# Minibinder edits against sulfurtransferase complex subunit TusC

The target is TusC from Pseudoalteromonas: MSENILVINHTAPFDGANIREGLDMALIFAALDQNVSWLFKGPAVLALKAGNNASHLGMKNYFKQLKTLEIYDVEQIYVCAEAMSQFDLTTDDLNIDAQLLTLDAQQALLQQQDKVVSL

The starting design is: SPRYTKEELRELSAYLAERSQGASAEAVEILAEMILLARAKVRRLRKEIGDEGALEREVREILFLLYRVMKHMFSPETVREQIDQLFDAFMNQ

Predicted starting complex, target first:
Amino acid sequence: MSENILVINHTAPFDGANIREGLDMALIFAALDQNVSWLFKGPAVLALKAGNNASHLGMKNYFKQLKTLEIYDVEQIYVCAEAMSQFDLTTDDLNIDAQLLTLDAQQALLQQQDKVVSL
Amino acid sequence: SPRYTKEELRELSAYLAERSQGASAEAVEILAEMILLARAKVRRLRKEIGDEGALEREVREILFLLYRVMKHMFSPETVREQIDQLFDAFMNQ
């Protein structure tokens, strides 16, 4: 009996702790056989940008750890289309495969969730 | 079939809150739920895996993921203590 869990990162990645916590939340819930989605909105999308100074954000080896998502079949990774536009980013600018979601699609996603964890 | 009761969640949350270093009530409750889901997962794995070594590897993988969450909420000594207790509880149920 799996529940639908949505992990949301929505704050600026000043020290990387919130983004790493989001990764850890997504991985543990997936390892516990839940249906996990991971959404980045607001300034949190900046943590995914390729070429980020990982040491400045405290995110050393963070992108290497993102590969563990494949082991746990975490494939539902989303970015807010409005935030991406605001920061002049496309999905090609990101270190992970993520899908753009409009605000309407995000609302529909939220309505499908049994639990939402916001960071 | 519930994997844990509301009372179990409340009791474990209170236990963890007492030991945390400033973690929010919400974060503590999320961790408590993860631990209870982990307990349920290990009970299922024990039915599926006959080899004690293979079961131990699965339990240690779950505990490593829990450790990654717990290290943000507790002192290093408390994390080590709690992980050891969970290992014993999971392997001896």

All structures and binding effects here are computed estimates that still await experimental confirmation.

## K41M

The predicted outcome of K41M for engagement of the target is a large loss. In binder helix 2, K41 forms a salt bridge with target D33, hydrogen-bonds to the backbone of target A31 and lies against target L32. Methionine can make neither polar interaction, which probably explains why this candidate has no reliable modelled placement.

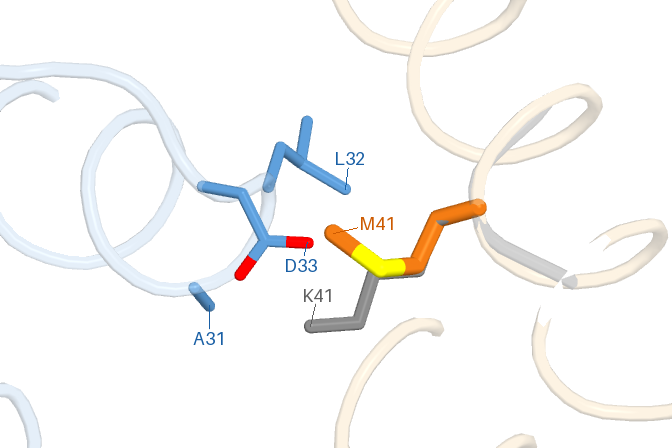
K41M laid onto the earlier pose, with the old side chain gray, the new one orange and target A31, L32 and D33 blue. Each close-up shows one of several predicted models, with close polar atoms joined by dashes; the text goes by what most predictions agree on, which may be fewer bonds.

## V69T

If the binder acquires V69T, the complex is expected to be less stable. V69, in binder helix 3, only grazes target D24, M25 and I28. The threonine candidate cannot be placed with confidence, but a hydroxyl may be costly to bury beside the methionine and isoleucine.

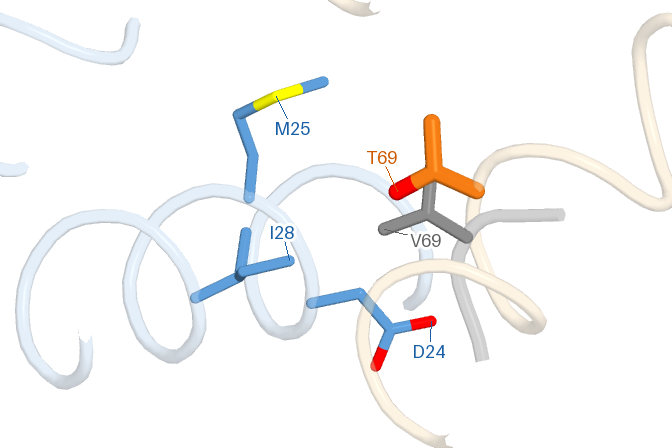
V69T beside target D24, M25 and I28.

## L65Y

Judged against the best design so far, still the starting one, L65Y confers greatly diminished predicted binding. L65, in binder helix 3, rests against hydrophobic target residues L27 and I28. Tyrosine may be too bulky here, though there is no trustworthy model of its contacts.

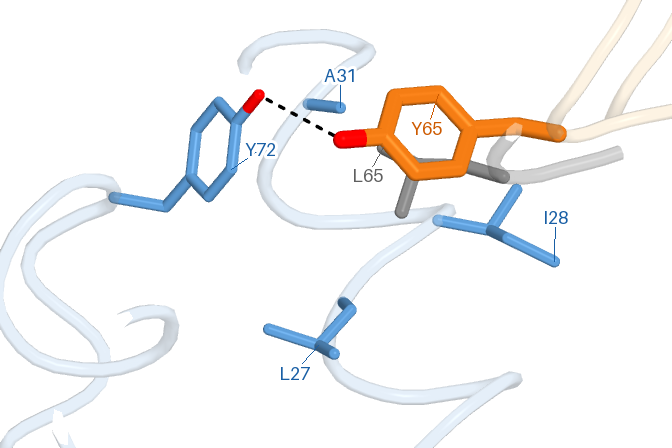
L65Y with target L27, I28, A31 and Y72.

## R3P

R3P yields a binder predicted to grip the target far more firmly, and the edit is carried forward. R3, in the binder's N-terminal loop, hydrogen-bonds to the backbone of target M1, whereas proline makes no lasting contact.

Elsewhere, binder P2 meets target E3 and binder M34 meets target L32, while binder K41, E61 and L65 lose their contacts with target L32, Y72 and L27, respectively. This mixed exchange does not explain so large a gain.

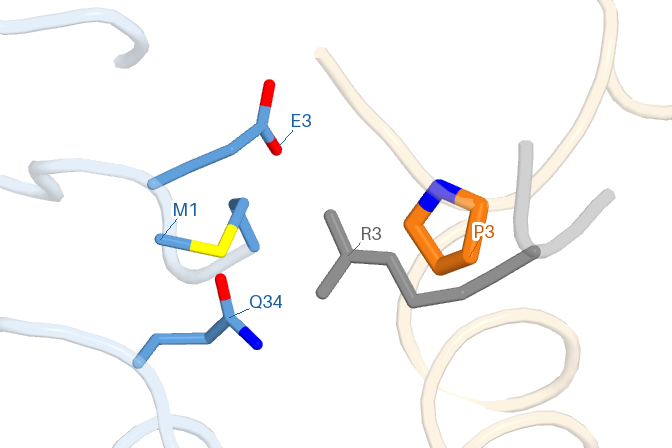
R3P near target M1, E3 and Q34.

## L65I

Should L65I be adopted, the target is predicted to be held much more weakly, so leucine stays. Both side chains touch target I28, and binder I30 gains contact with target M25, so the contacts do not account for the loss. Isoleucine branches closer to the backbone and may suit this helical position less well.

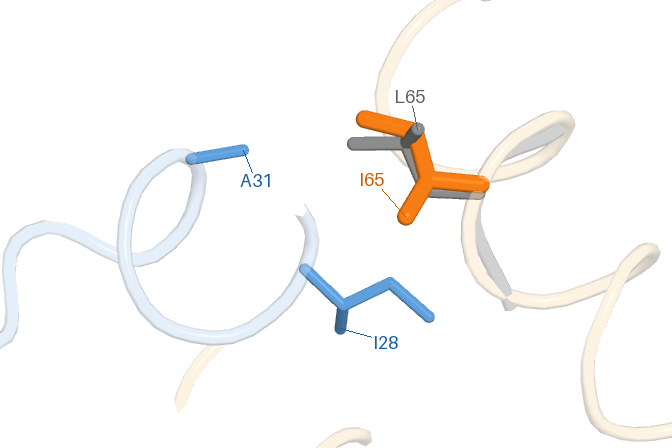
L65I beside target I28 and A31.

## R68G

R68G makes predicted binding much weaker. The salt bridge from R68, in binder helix 3, to target D24 disappears, and binder L65 leaves target I28. New contacts from binder I30 and K41 to target M25 and L32 do not compensate. The lost charge pair is the likely cause, and glycine may also loosen the helix.

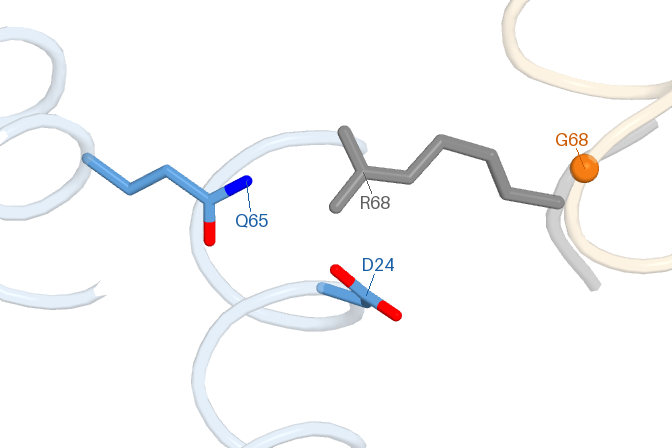
R68G with target D24 and Q65.

## L37M

For engagement of the target, the computed outcome of L37M is a loss. L37, in binder helix 2, sits against target F29, L32 and Q34, and methionine keeps only the F29 and Q34 contacts. Among other shifts, target L32 loses binder M34 and gains binder K41. A poorer fit around L32, with no new polar bond to offset it, may be responsible.

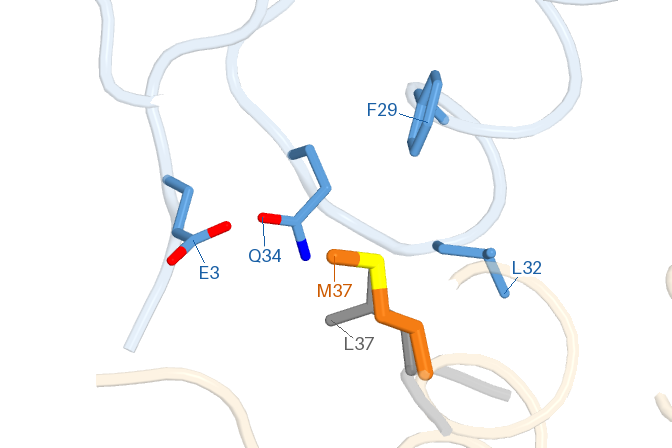
L37M among target E3, F29, L32 and Q34.

## E11A

With E11A, the complex is expected to be about as stable as before, and the edit is not kept. Neither glutamate nor alanine at this position in binder helix 1 makes a persistent contact with the target, which fits the neutral result.

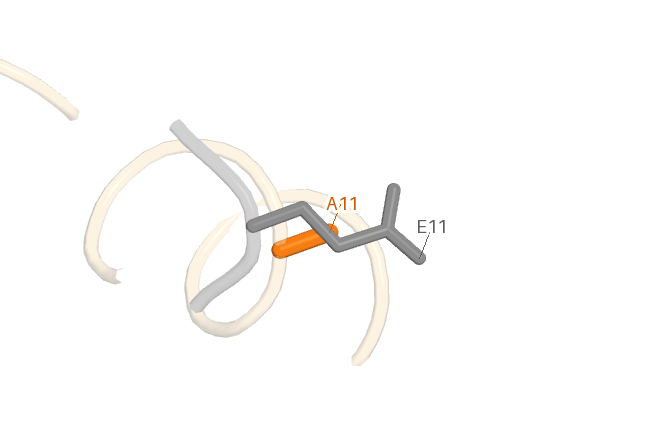
E11A, with no target residue close enough to be drawn.

## L37K

Against the best design so far, L37K confers essentially no change in predicted binding, and leucine stays. Lysine gives up the contacts with target F29 and L32, but forms a salt bridge with target E3 and a hydrogen bond to target Q34. The position appears to straddle hydrophobic and polar surfaces, so these bonds may repay the lost packing in a way methionine cannot.

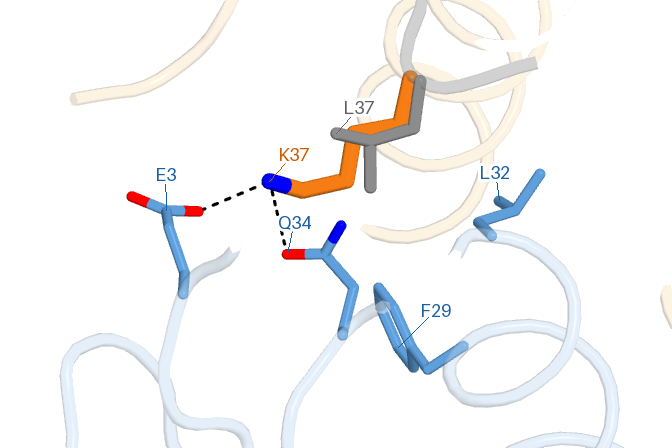
L37K among target E3, F29, L32 and Q34.

## P3A

P3A yields a binder modelled to grip the target about as firmly, so proline is retained. Neither residue holds a steady contact, and binder P2 leaves target E3 at no evident cost. The earlier gain from R3P therefore seems to come more from removing arginine than from anything peculiar to proline.

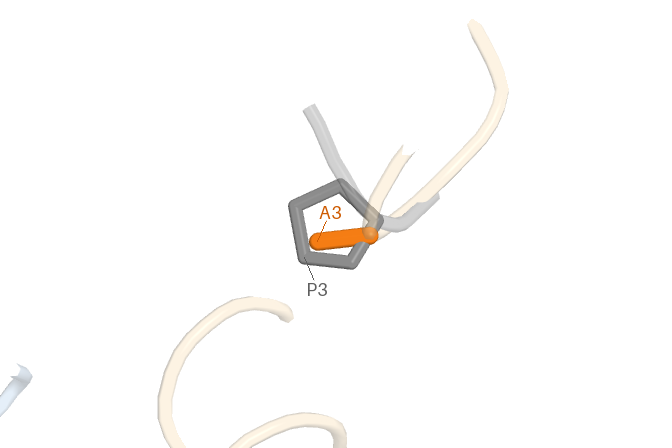
P3A, with no target residue near enough to be shown.

## R68Y

Should the binder take on R68Y, its computed hold on the target becomes far weaker. Tyrosine lacks the positive charge that pairs binder R68 with target D24, and the candidate has no dependable bound arrangement. As with glycine, the missing salt bridge is a plausible cause.

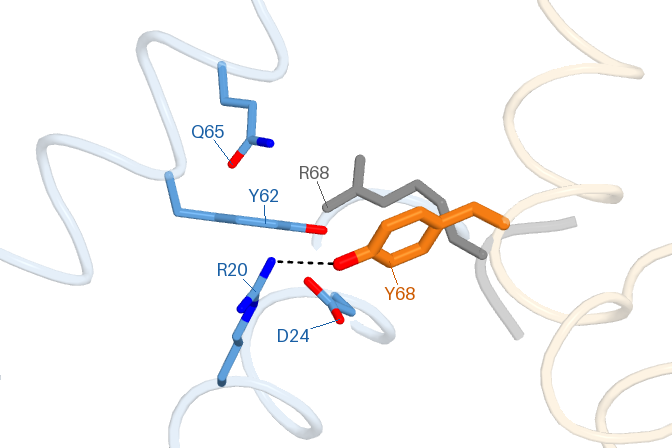
R68Y with target R20, D24, Y62 and Q65.

## R68H

R68H makes modelled binding much weaker, and arginine stays. Histidine is shorter and mostly uncharged at neutral pH, and it replaces the salt bridge to target D24 with no stable contact. Together, the glycine, tyrosine and histidine candidates suggest that this position needs both reach and positive charge.

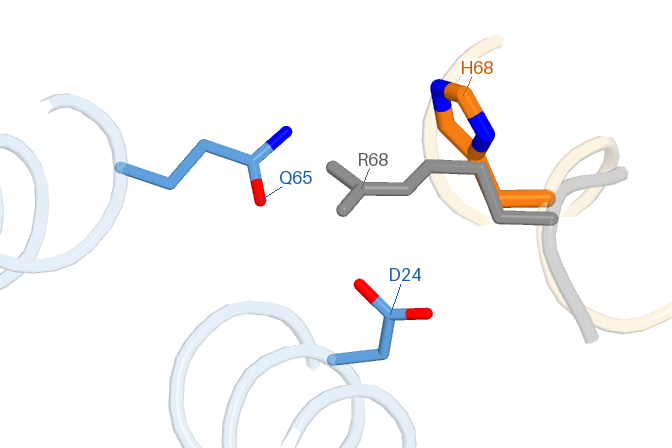
R68H beside target D24 and Q65.

## A27R

The predicted outcome of A27R is improved engagement of the target, and it joins R3P in the best design so far. A27, in binder helix 2, has no steady partner, whereas arginine reaches target E21 and forms a salt bridge that probably drives the gain.

Binder A38 and K41 also come against target L32, and binder E61 regains its hydrogen bond to target Y72. Binder P2 and M34 lose touch with target E3 and L32, respectively.

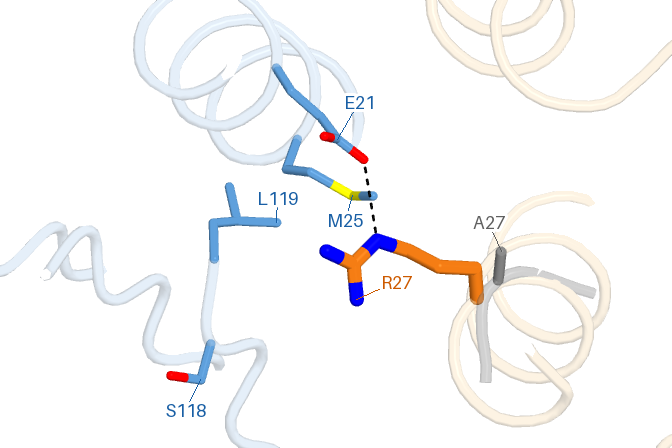
A27R with target E21, M25, S118 and L119.

## L65I on R3P/A27R

Assuming this binder acquires L65I, the complex is predicted to be less stable. Leucine now touches target I28 and Y72, while isoleucine reaches only I28. The hydrogen bond from binder E61 to target Y72 goes too, as do contacts from binder A38 and V69 to target L32 and D24. A loss in both backgrounds suggests that shape matters here as well as hydrophobicity.

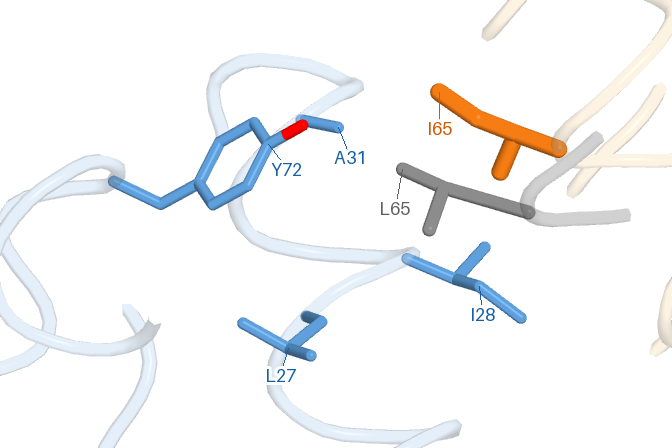
L65I with target L27, I28, A31 and Y72.

## I62Y

Compared with the best design so far, I62Y confers no clear change in computed binding and is not kept. I62, in binder helix 3, only brushes target I28 and L32. Tyrosine makes fuller contact with L32, but extra packing at this spot seems to be worth little.

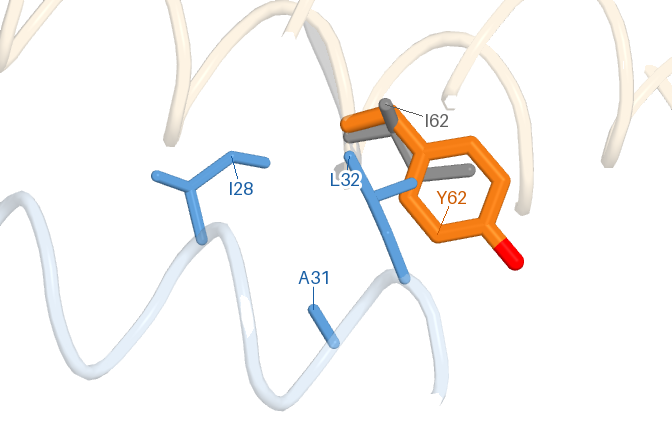
I62Y near target I28, A31 and L32.

## L65Y on R3P/A27R

L65Y yields a binder expected to grip the target less firmly, so leucine again stays. Tyrosine keeps the contacts with target I28 and Y72, adds target A31 and hydrogen-bonds to Y72. However, binder A38, L66 and V69 lose their contacts with target L32, I28 and D24, respectively. The larger ring may gain its own contacts by pushing other parts of the interface apart.

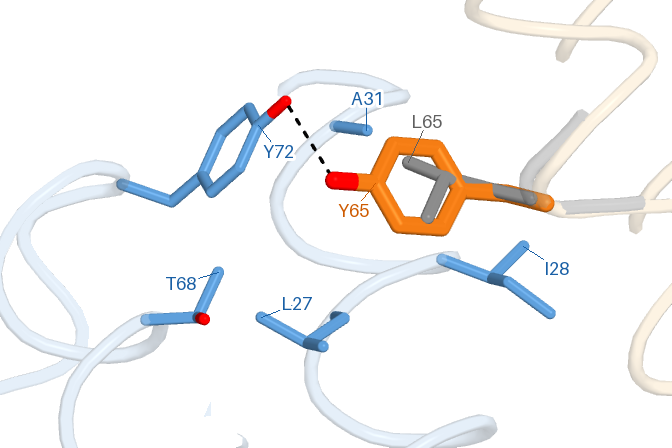
L65Y among target L27, I28, A31, T68 and Y72.

## I30A

With I30A adopted, the target is predicted to be held more tightly, and the edit is carried forward. I30, in binder helix 2, touches target M25, F29 and V117, and alanine keeps only V117. In exchange, binder E26 settles against target V117 and S118 and hydrogen-bonds to the S118 backbone. The smaller side chain may let the helix approach this target strand more closely.

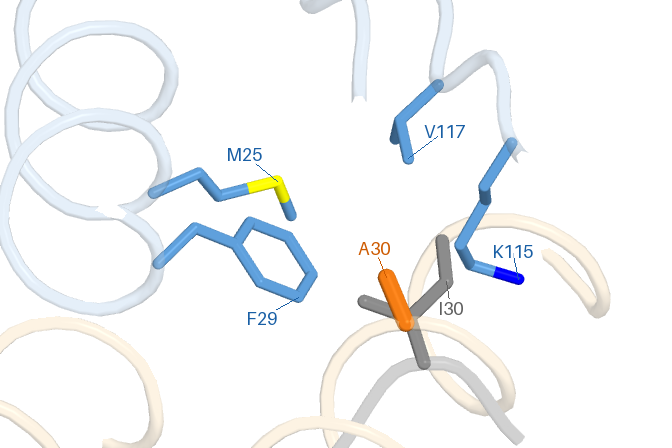
I30A with target M25, F29, K115 and V117.

## R44A

R44A makes no appreciable difference to predicted binding, and arginine is retained. Alanine removes a salt bridge from binder helix 2 to target D33, and binder L65 loses contact with target Y72. Binder K41 also pairs with D33, which may make the second bridge dispensable.

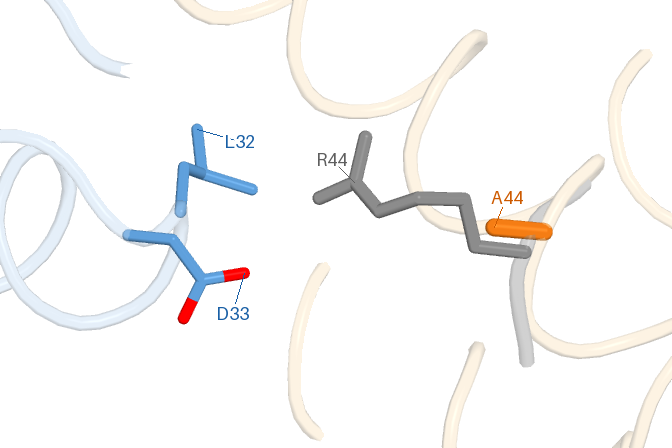
R44A near target L32 and D33.

## R3P/A27R/I30A

The best design overall carries R3P/A27R/I30A. It has a confidently modelled interface and is predicted to bind far better than the starting design.

Its sequence is: SPPYTKEELRELSAYLAERSQGASAERVEALAEMILLARAKVRRLRKEIGDEGALEREVREILFLLYRVMKHMFSPETVREQIDQLFDAFMNQ

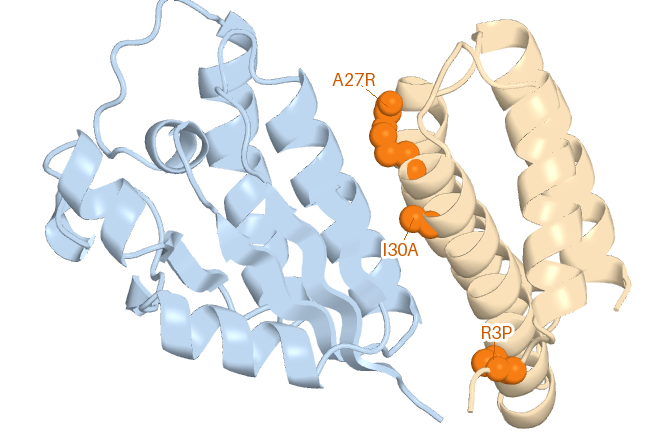
The whole final complex, with the target pale blue, the binder pale orange and the R3P/A27R/I30A side chains as orange spheres.

## What TusC wants from a binder

The predictions favor a hydrophobic centre, supplied by binder helices 2 and 3, over target M25, I28, F29 and L32. Binder M34, L37, A38, L65, L66 and V69 cover this patch, although positions 34, 38 and 66 are untested. Position 65 favors leucine over isoleucine or tyrosine, and position 69 favors valine over threonine. Position 37 prefers leucine to methionine but tolerates a lysine that reaches polar partners.

Around this centre, the predictions favor long, positively charged side chains facing the target's acidic residues: binder R27 with target E21, binder K41 with target D33, and binder R68 with target D24. They also favor a small residue at binder position 30, beside target V117, and proline or alanine over arginine at binder position 3. Binder positions 11, 44 and 62 tolerate the edits tried.

The main changes to avoid, according to the predictions, are removing the charge at binder position 41 or 68 and reshaping binder L65, even when the replacement makes more contacts of its own.